# Fitting a nanobody to a RelE/ParE-family toxin, one round at a time

The target is a toxin of the RelE/ParE family, from a type II toxin-antitoxin system in Methylococcaceae. Toxins of this kind are normally held in check by a partner antitoxin. The binder is a nanobody, a single antibody domain that reaches its target mainly through three loops, CDR1 to CDR3. Every structure and every binding result described here was computed by a model; nothing was measured in a lab.

Target sequence: MNWSVQIKEKAVKSLAKINRKDAETIWHFLENELPTMENPRQKGKALVVEFRGMWRYRIGDYRIICEIQDQKVTVMVIEVEHRSKVYKLH

Starting nanobody: QVQLVESGGGLVQPGGSLRLSCAASGFISRMRLFSWVRQAPGEGFEWVSSIIGKIRVTDGDSAKGRFTTSRDDAKNTLYLQMSNLQPEDTGVYYCATADIRDGDFGLDSWGQGTQVTVSS

The two are predicted to dock like this:
């Protein structure tokens, strides 16, 4: 069973700011690995506080925050961010 | 450096379907965004859909789910499957591309367009 992977514009903008090598590694995961998983929850971890109800995968120094929509057989990429999950005021 | 040629337009009755094709040639990096954009007579451009590689971008869908964008990597061809067409969908449909690293997704290459006319 193949899962549809779709992406929000905000996440595309985040990927565009990441260095080319890391962005290509993340993109390879989204295009080729994630859609072919029998169970998209077989990797990654549930988020229970910050993005409650979401799922995340870790690729290098980045985490990929997703909503897994079982009824639509779809994984929606919501955000890509550095794994430090920095909440800082500057 | 990317050349784009649209085809598949034509005259169709309301409720009908068309599949547009966009043949791309030249060097195409994995991180290029391809968009379908349309223009009705006397109007500005309207975004229809975008795809990066095999992944559709889901924000801002002017066709409200009636159109599906896909890509055939082996042929370097993008498709726009249009269904339940209405007179409001009449216009010239362009395939265009951008490097997502431009920050604002500025479309840097455009095809010549293909006319879609929906008329009862």
């Amino acid at each position: 069973m193949n899962w549809s992977v779709q992406i929000k514009e905000k996440a595309v903008k985040s990927l565009a700011k990441i260095n080319r090598k890391d962005a290509e590694t993340i993109w390879h995961f989204l295009e080729n690995e994630l859609p072919t998983m029998e169970n998209p929850r077989q990797k990654g971890k549930a988020l229970v506080v910050e993005f409650r109800g979401m799922w995340r995968y870790r690729i290098g120094d980045y985490r990929i925050i997703c909503e897994i929509q079982d009824q639509k057989v779809t994984v929606m990429v919501i955000e890509v961010e550095h794994r430090s999950k920095v909440y800082k005021l500057h | 450096q990317v050349q784009l040629v649209e085809s598949g337009g034509g005259l169709v009755q309301p409720g009908g379907s068309l599949r547009l094709s966009c043949a791309a040639s030249g060097f195409i990096s994995r991180m290029r965004l391809f968009s379908w954009v349309r223009q009705a007579p006397g109007e500005g451009f309207e975004w229809v859909s975008s795809i990066i590689g095999k992944i559709r971008v889901t924000d801002g869908d002017s066709a409200k789910g009636r159109f599906t964008t896909s890509r055939d990597d082996a042929k370097n061809t993008l498709y726009l499957q249009m269904s339940n067409l209405q007179p409001e969908d009449t216009g010239v449909y362009y395939c265009a591309t951008a490097d997502i690293r431009d920050g604002d997704f500025g479309l840097d290459s455009w095809g010549q367009g293909t006319q879609v006319t929906v008329s009862s």

Residues are numbered sequentially along each chain as shown.

In the starting model, the nanobody sat across the toxin's helices and the edge of a neighboring strand. CDR2 did much of the work. Its Ile55 lay against the target's Gln6, Ile7, Trp27, Leu30 and Glu31, while Ile52 covered Val12 and Trp27. Arg56 and Thr58 each paired backbone to backbone with target Ile7, and Asp59 formed a salt bridge with target Lys8. From CDR1, Arg30 and Met31 both touched Trp27, with Arg30 also forming a salt bridge with Glu31. In CDR3, Ile100 met Val12 and Ala16, Phe105 lay against Glu9, Val12 and Lys13, and Arg101 hydrogen-bonded to the backbone of Ala16 and Ile18 while sitting near the like-charged Arg20.

Each round tried one or two mutations on the parent sequence, meaning the best design so far.

## 1. I52D + I100Y

This round put an acidic side chain in CDR2 and a larger aromatic one in CDR3. Predicted binding was essentially unchanged, so the parent sequence stayed as it was. The nanobody was modelled in a different pose, however. Ile52 had touched the target's Val12 and Trp27, and Ile100 its Val12 and Ala16; the new Asp52 and Tyr100 both lay against Leu89 instead. Because the whole placement moved, the result says little about how either side chain would suit the original site.

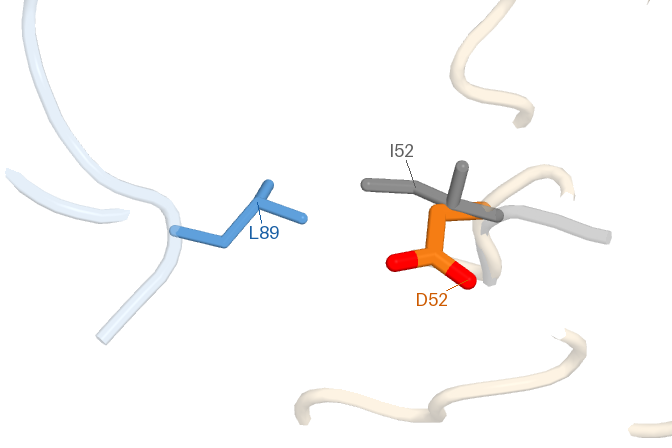
I52D, with the old binder laid onto the new pose and target Leu89 drawn; the old side chain is gray, the new one orange and the target's residues blue. These views use one predicted model apiece and draw its polar contacts as dashes; the text counts only contacts that most of the models share.

## 2. I55P + I100V

Here CDR2 received a rigid proline and CDR3 a slightly shorter hydrophobic residue. The pair was predicted to bind worse, and the parent sequence was kept. Ile55 had been in contact with five target residues, from Gln6 to Glu31, and Ile100 with Val12 and Ala16. The model found no placement of the variant it could trust, so there are no new contacts to compare. Losing Ile55's broad greasy surface may have contributed, but the two mutations were not separated.

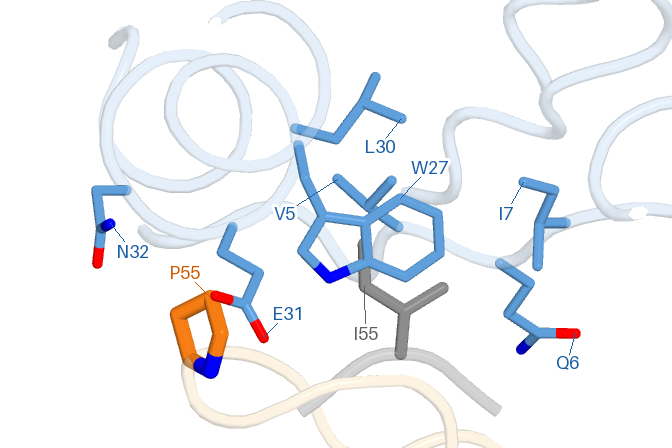
I55P, with the variant laid onto the earlier design's pose, near target Val5, Gln6, Ile7, Trp27, Leu30, Glu31 and Asn32.

## 3. R101F

At position 101 in CDR3, a positively charged side chain gave way to an aromatic one. The change was expected to help, and R101F joined the parent sequence. Arg101 had hydrogen-bonded to the backbone of target Ala16 and Ile18, close to the positive charge of Arg20. Phe101 instead lay against Ala16, Arg20 and Ala23. The binder's Asp99 also gained a salt bridge with Arg20, and Phe105 exchanged Glu9 for Ala16. A likely reason is that an uncharged ring suits this patch better than a second positive charge beside Arg20.

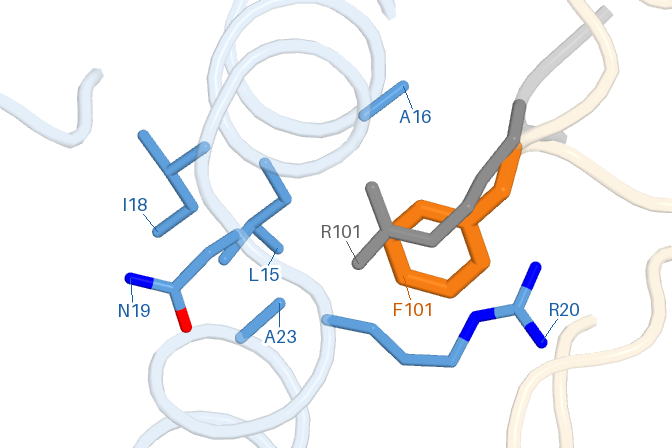
R101F, near target Leu15, Ala16, Ile18, Asn19, Arg20 and Ala23.

## 4. I52W

This mutation replaced the isoleucine at position 52 in CDR2 with the much bulkier tryptophan. It was predicted to bind much worse, and the parent sequence did not change. Ile52 rested on the target's Val12 and Trp27, whereas the Trp52 variant had no dependable modelled pose. Both side chains are hydrophobic, so size is the more likely problem, though without a trusted pose that remains a guess.

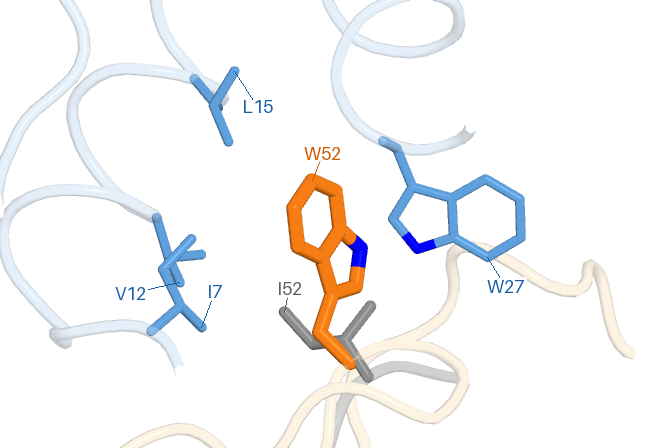
I52W, near target Ile7, Val12, Leu15 and Trp27.

## 5. R56P

Arg56, also in CDR2, was exchanged for proline, which removed its long charged side chain. Predicted binding was about the same, and the parent sequence stayed put. Arg56 had met target Ile7 through backbone-to-backbone hydrogen bonding, and Pro56 kept that contact. Nearby, Val57 gained contact with Ile7, and Asp59 was no longer crowded by the like charge of Glu9. The arginine side chain itself probably contributed little.

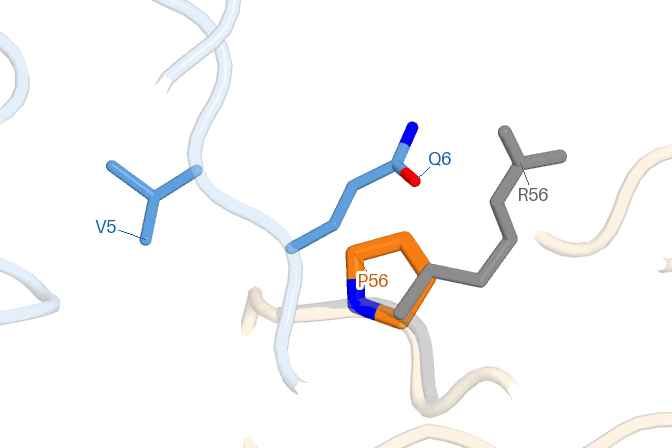
R56P, near target Val5 and Gln6.

## 6. A98R + G103R

Two arginines entered CDR3 together, replacing a small alanine and a glycine. Predicted binding was improved, and both mutations were carried into the parent sequence. Yet neither position had a lasting contact with the target before the change, and neither gained one. The visible difference was a loss: the binder's Phe105 came away from target Val12, Lys13 and Ala16. The contacts do not explain the gain, nor do they show which arginine mattered.

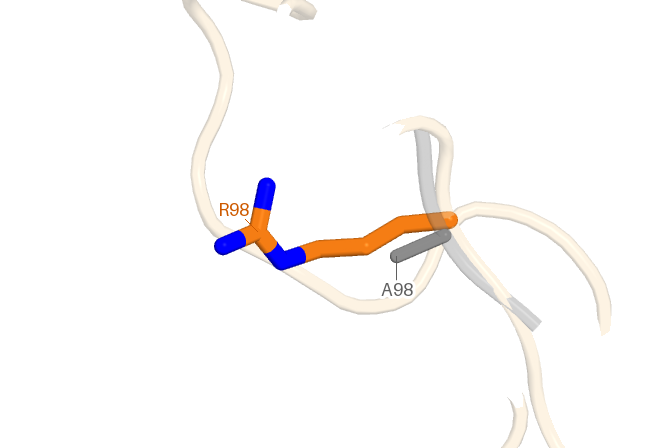
A98R, with no target residue close enough to be drawn.

## 7. F101L

The phenylalanine at position 101 was swapped for leucine, which is still hydrophobic but smaller and not aromatic. This was predicted to bind worse, so Phe101 remained in the parent sequence. Leu101 still touched the target's Arg20 and Ala23 but lost Ala16, and the neighboring Ile100 lost Ala16 as well. The smaller side chain probably covers this patch less fully.

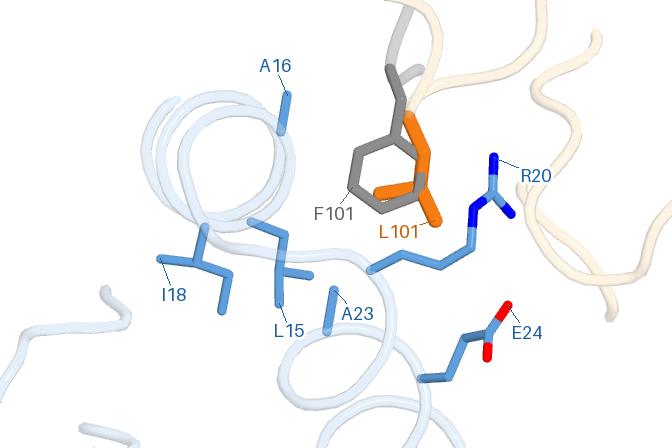
F101L, near target Leu15, Ala16, Ile18, Arg20, Ala23 and Glu24.

## 8. G53S + R56H

In CDR2, Gly53 gained a small polar side chain while Arg56 became histidine. Predicted binding was reduced, and the parent sequence was retained. Gly53 had made only fleeting contact with target Glu31, whereas Ser53 hydrogen-bonded to both Trp27 and Glu31. His56 preserved the backbone pairing with Ile7, but Lys54 lost its backbone hydrogen bond to Glu31. The contacts give no clear reason for the decline, and the two mutations cannot be told apart.

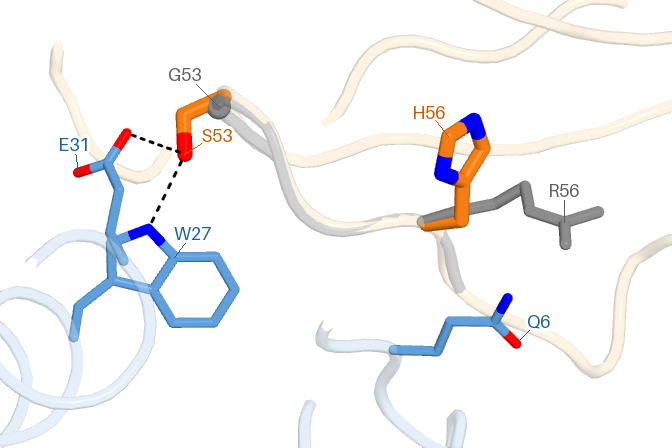
G53S and R56H, near target Gln6, Trp27 and Glu31.

## 9. F105G

This mutation stripped the large aromatic side chain from position 105 in CDR3. Predicted binding was roughly unchanged, and the parent sequence kept its phenylalanine. Since the two arginines had been added, Phe105 had no lasting contact with the target, and Gly105 had none either. With so little contact to lose, a neutral result is unsurprising.

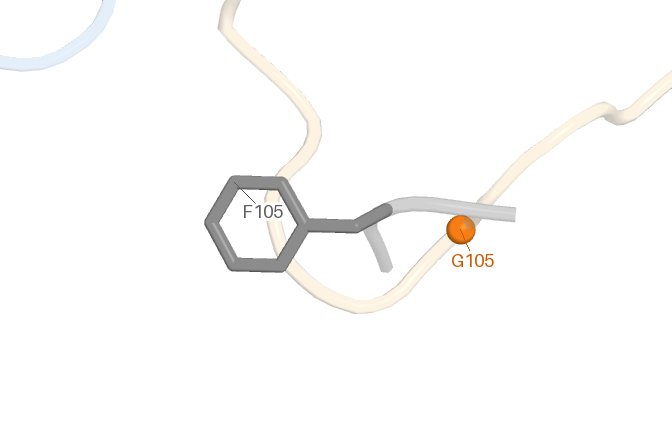
F105G, with the old binder laid onto the new pose and no target residue close enough to be drawn.

## 10. F101G

Position 101 came up again, this time with glycine, which has no side chain to offer. The variant was predicted to bind much worse, and the parent sequence held on to Phe101. Where the ring had covered Ala16, Arg20 and Ala23, Gly101 only grazed the first two. Ile100 also lost its contact with Ala16. The likeliest reason is the missing hydrophobic surface.

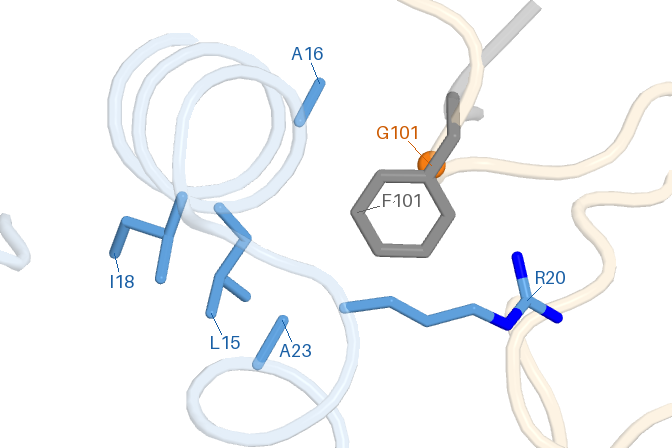
F101G, near target Leu15, Ala16, Ile18, Arg20 and Ala23.

## 11. I52K

Lysine replaced Ile52 in CDR2, trading a compact hydrophobic side chain for a long, positively charged one. The mutation was expected to hurt, so the parent sequence kept its isoleucine. Lys52 stayed against target Trp27 and formed a salt bridge with Glu31, but gave up Val12. Elsewhere, Met31 lost Trp27, Lys54 lost its hydrogen bond to Glu31, and Asp99 lost its salt bridge with Arg20. One new charge pair apparently did not make up for the combined losses.

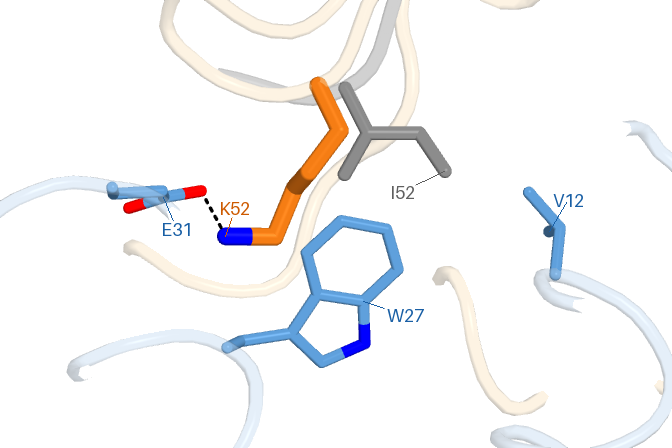
I52K, near target Val12, Trp27 and Glu31.

## 12. G53N

Asparagine took the place of Gly53, adding a polar side chain larger than serine's. Predicted binding was sharply reduced, leaving the parent sequence as it was. Asn53 did engage target Glu31, both by hydrogen bonding and by direct packing. In the same model, Lys54 lost its hydrogen bond to Glu31, Asp99 its salt bridge with Arg20, and Ile100 its contact with Ala16. The added bulk may have disturbed the surrounding fit at a cost greater than the local gain.

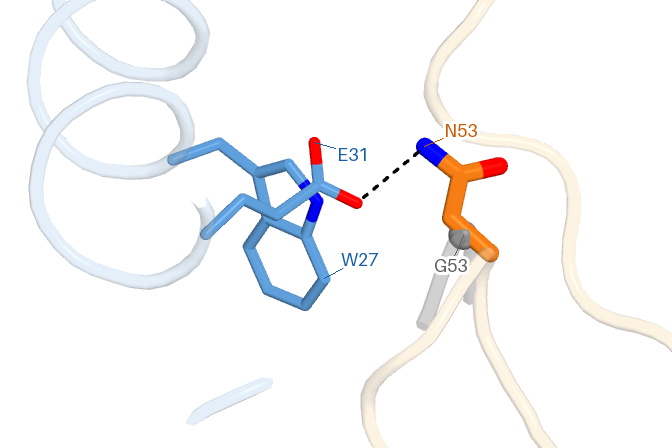
G53N, near target Trp27 and Glu31.

## 13. K54V

Next door in CDR2, Lys54 became valine, which is shorter, uncharged and hydrophobic. Predicted binding came out about level, and the parent sequence was not altered. Lys54 had packed against target Glu31 and made a backbone hydrogen bond to it, while Val54 hardly reached that residue. These contacts therefore seem to add little by themselves, so their loss alone is a poor explanation for the weaker predictions at position 53.

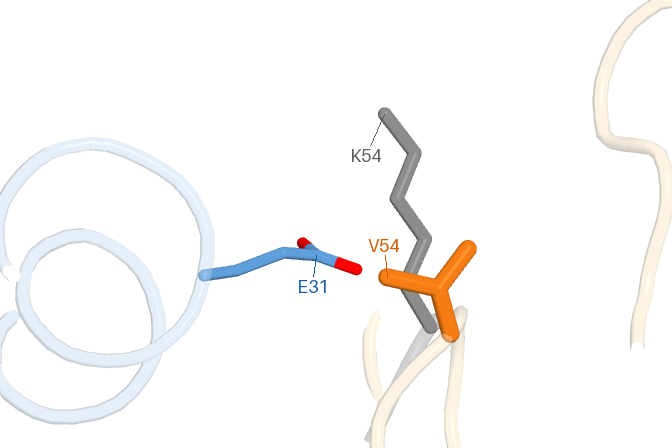
K54V, near target Glu31.

## 14. D104T

In CDR3, the acidic Asp104 was replaced by threonine, a polar residue without a charge. This was predicted to bind better, and D104T entered the parent sequence. Neither Asp104 nor Thr104 held a lasting contact with the target, and no other contact changed noticeably. The cause is not visible at the interface.

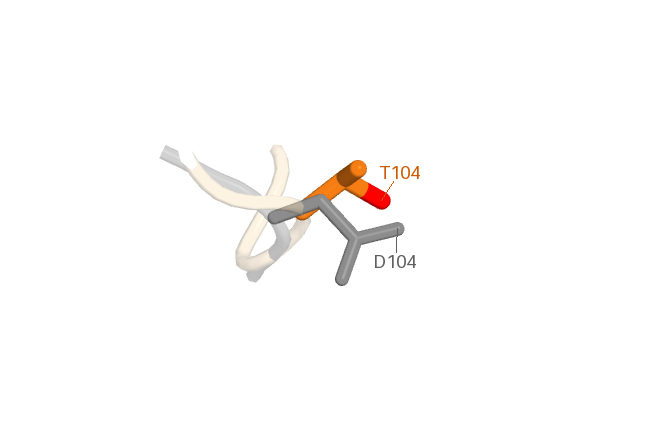
D104T, with no target residue close enough to be drawn.

## 15. R30L

In CDR1, Arg30 gave way to leucine, exchanging a positive charge for a hydrophobic side chain. Predicted binding barely moved, and the parent sequence stood. By this stage Arg30 no longer held the Trp27 and Glu31 contacts of the starting model and only brushed target His28. Leu30 lay against Glu24, and Met31 gained contact with Leu15. These modest new contacts brought no clear predicted benefit.

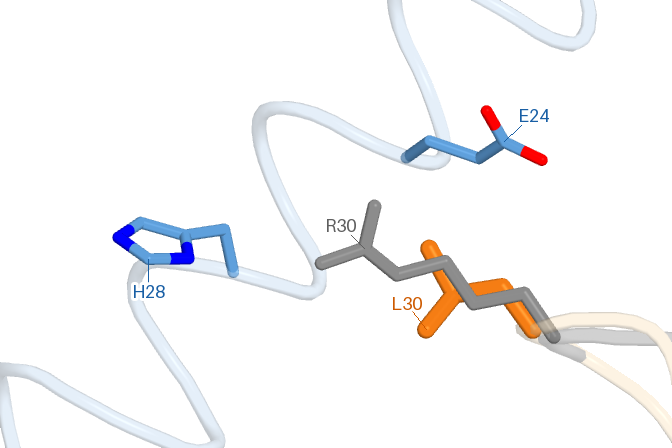
R30L, near target Glu24 and His28.

## 16. I55T + D99A

The last round shortened a hydrophobic side chain in CDR2 to a polar threonine and removed the acidic group of Asp99 in CDR3. The pair was predicted to bind much worse, and the parent sequence stayed. Ile55 had covered target Val5, Gln6, Ile7, Trp27, Leu30 and Glu31, while Asp99 had paired with Arg20. The variant had no reliable modelled pose. Losing hydrophobic cover and a salt bridge together could plausibly account for this, but their shares are unknown.

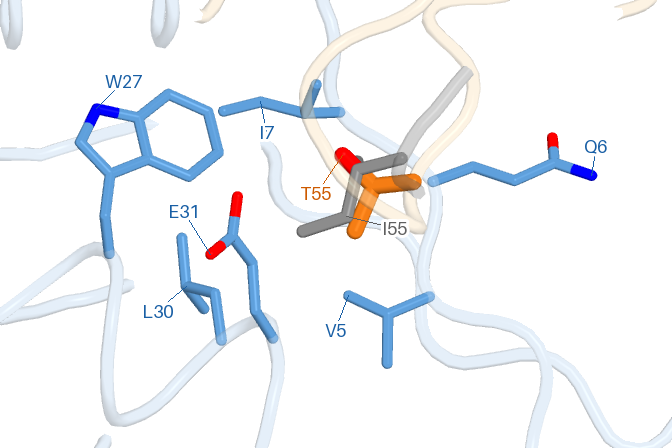
I55T, near target Val5, Gln6, Ile7, Trp27, Leu30 and Glu31.

## The final design

The best design was the parent sequence from round 14, carrying R101F, A98R, G103R and D104T. It was predicted to bind far better than the starting nanobody, with a confidently modelled interface.

Final nanobody: QVQLVESGGGLVQPGGSLRLSCAASGFISRMRLFSWVRQAPGEGFEWVSSIIGKIRVTDGDSAKGRFTTSRDDAKNTLYLQMSNLQPEDTGVYYCATRDIFDRTFGLDSWGQGTQVTVSS

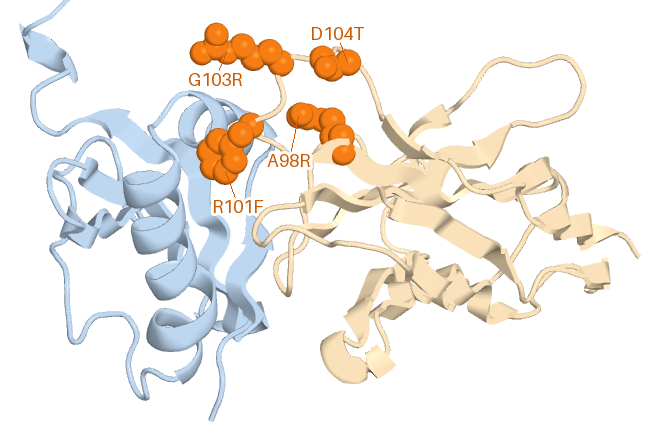
The whole final complex, with the target pale blue, the binder pale orange and the side chains that differ from the start shown as orange spheres.

## What this target wants from a binder

The predictions favor hydrophobic side chains over the toxin's helical surface, with charges placed only where they find a partner. Position 101 gave the clearest lesson. Phenylalanine, set against target Ala16, Arg20 and Ala23, was preferred to arginine, leucine and glycine.

At position 52, isoleucine suited Val12 and Trp27 better than tryptophan or lysine did. Aspartate was tried only with a second mutation and in a different pose, so it remains unresolved. Ile55 covers the widest patch, from Val5 to Glu31, and is best kept hydrophobic. Both replacements there came with another mutation, so that advice is provisional. The same caution applies to Asp99, whose negative charge pairs with Arg20.

Position 53 is best left as glycine: asparagine was predicted to be much worse, and serine was worse alongside a second change. New hydrogen bonds there did not guarantee a gain. Position 56 seems to matter mainly for its backbone pairing with Ile7, since proline was tolerated. Positions 30, 54 and 105 also accepted the single replacements tried in the later parents.

Met31, Val57, Thr58 and Asp59 contact the target in the final model but were never varied, so their importance is inferred from contacts alone. The arginines at 98 and 103 and the threonine at 104 are worth keeping on the strength of the predictions, although the interface does not show why they help.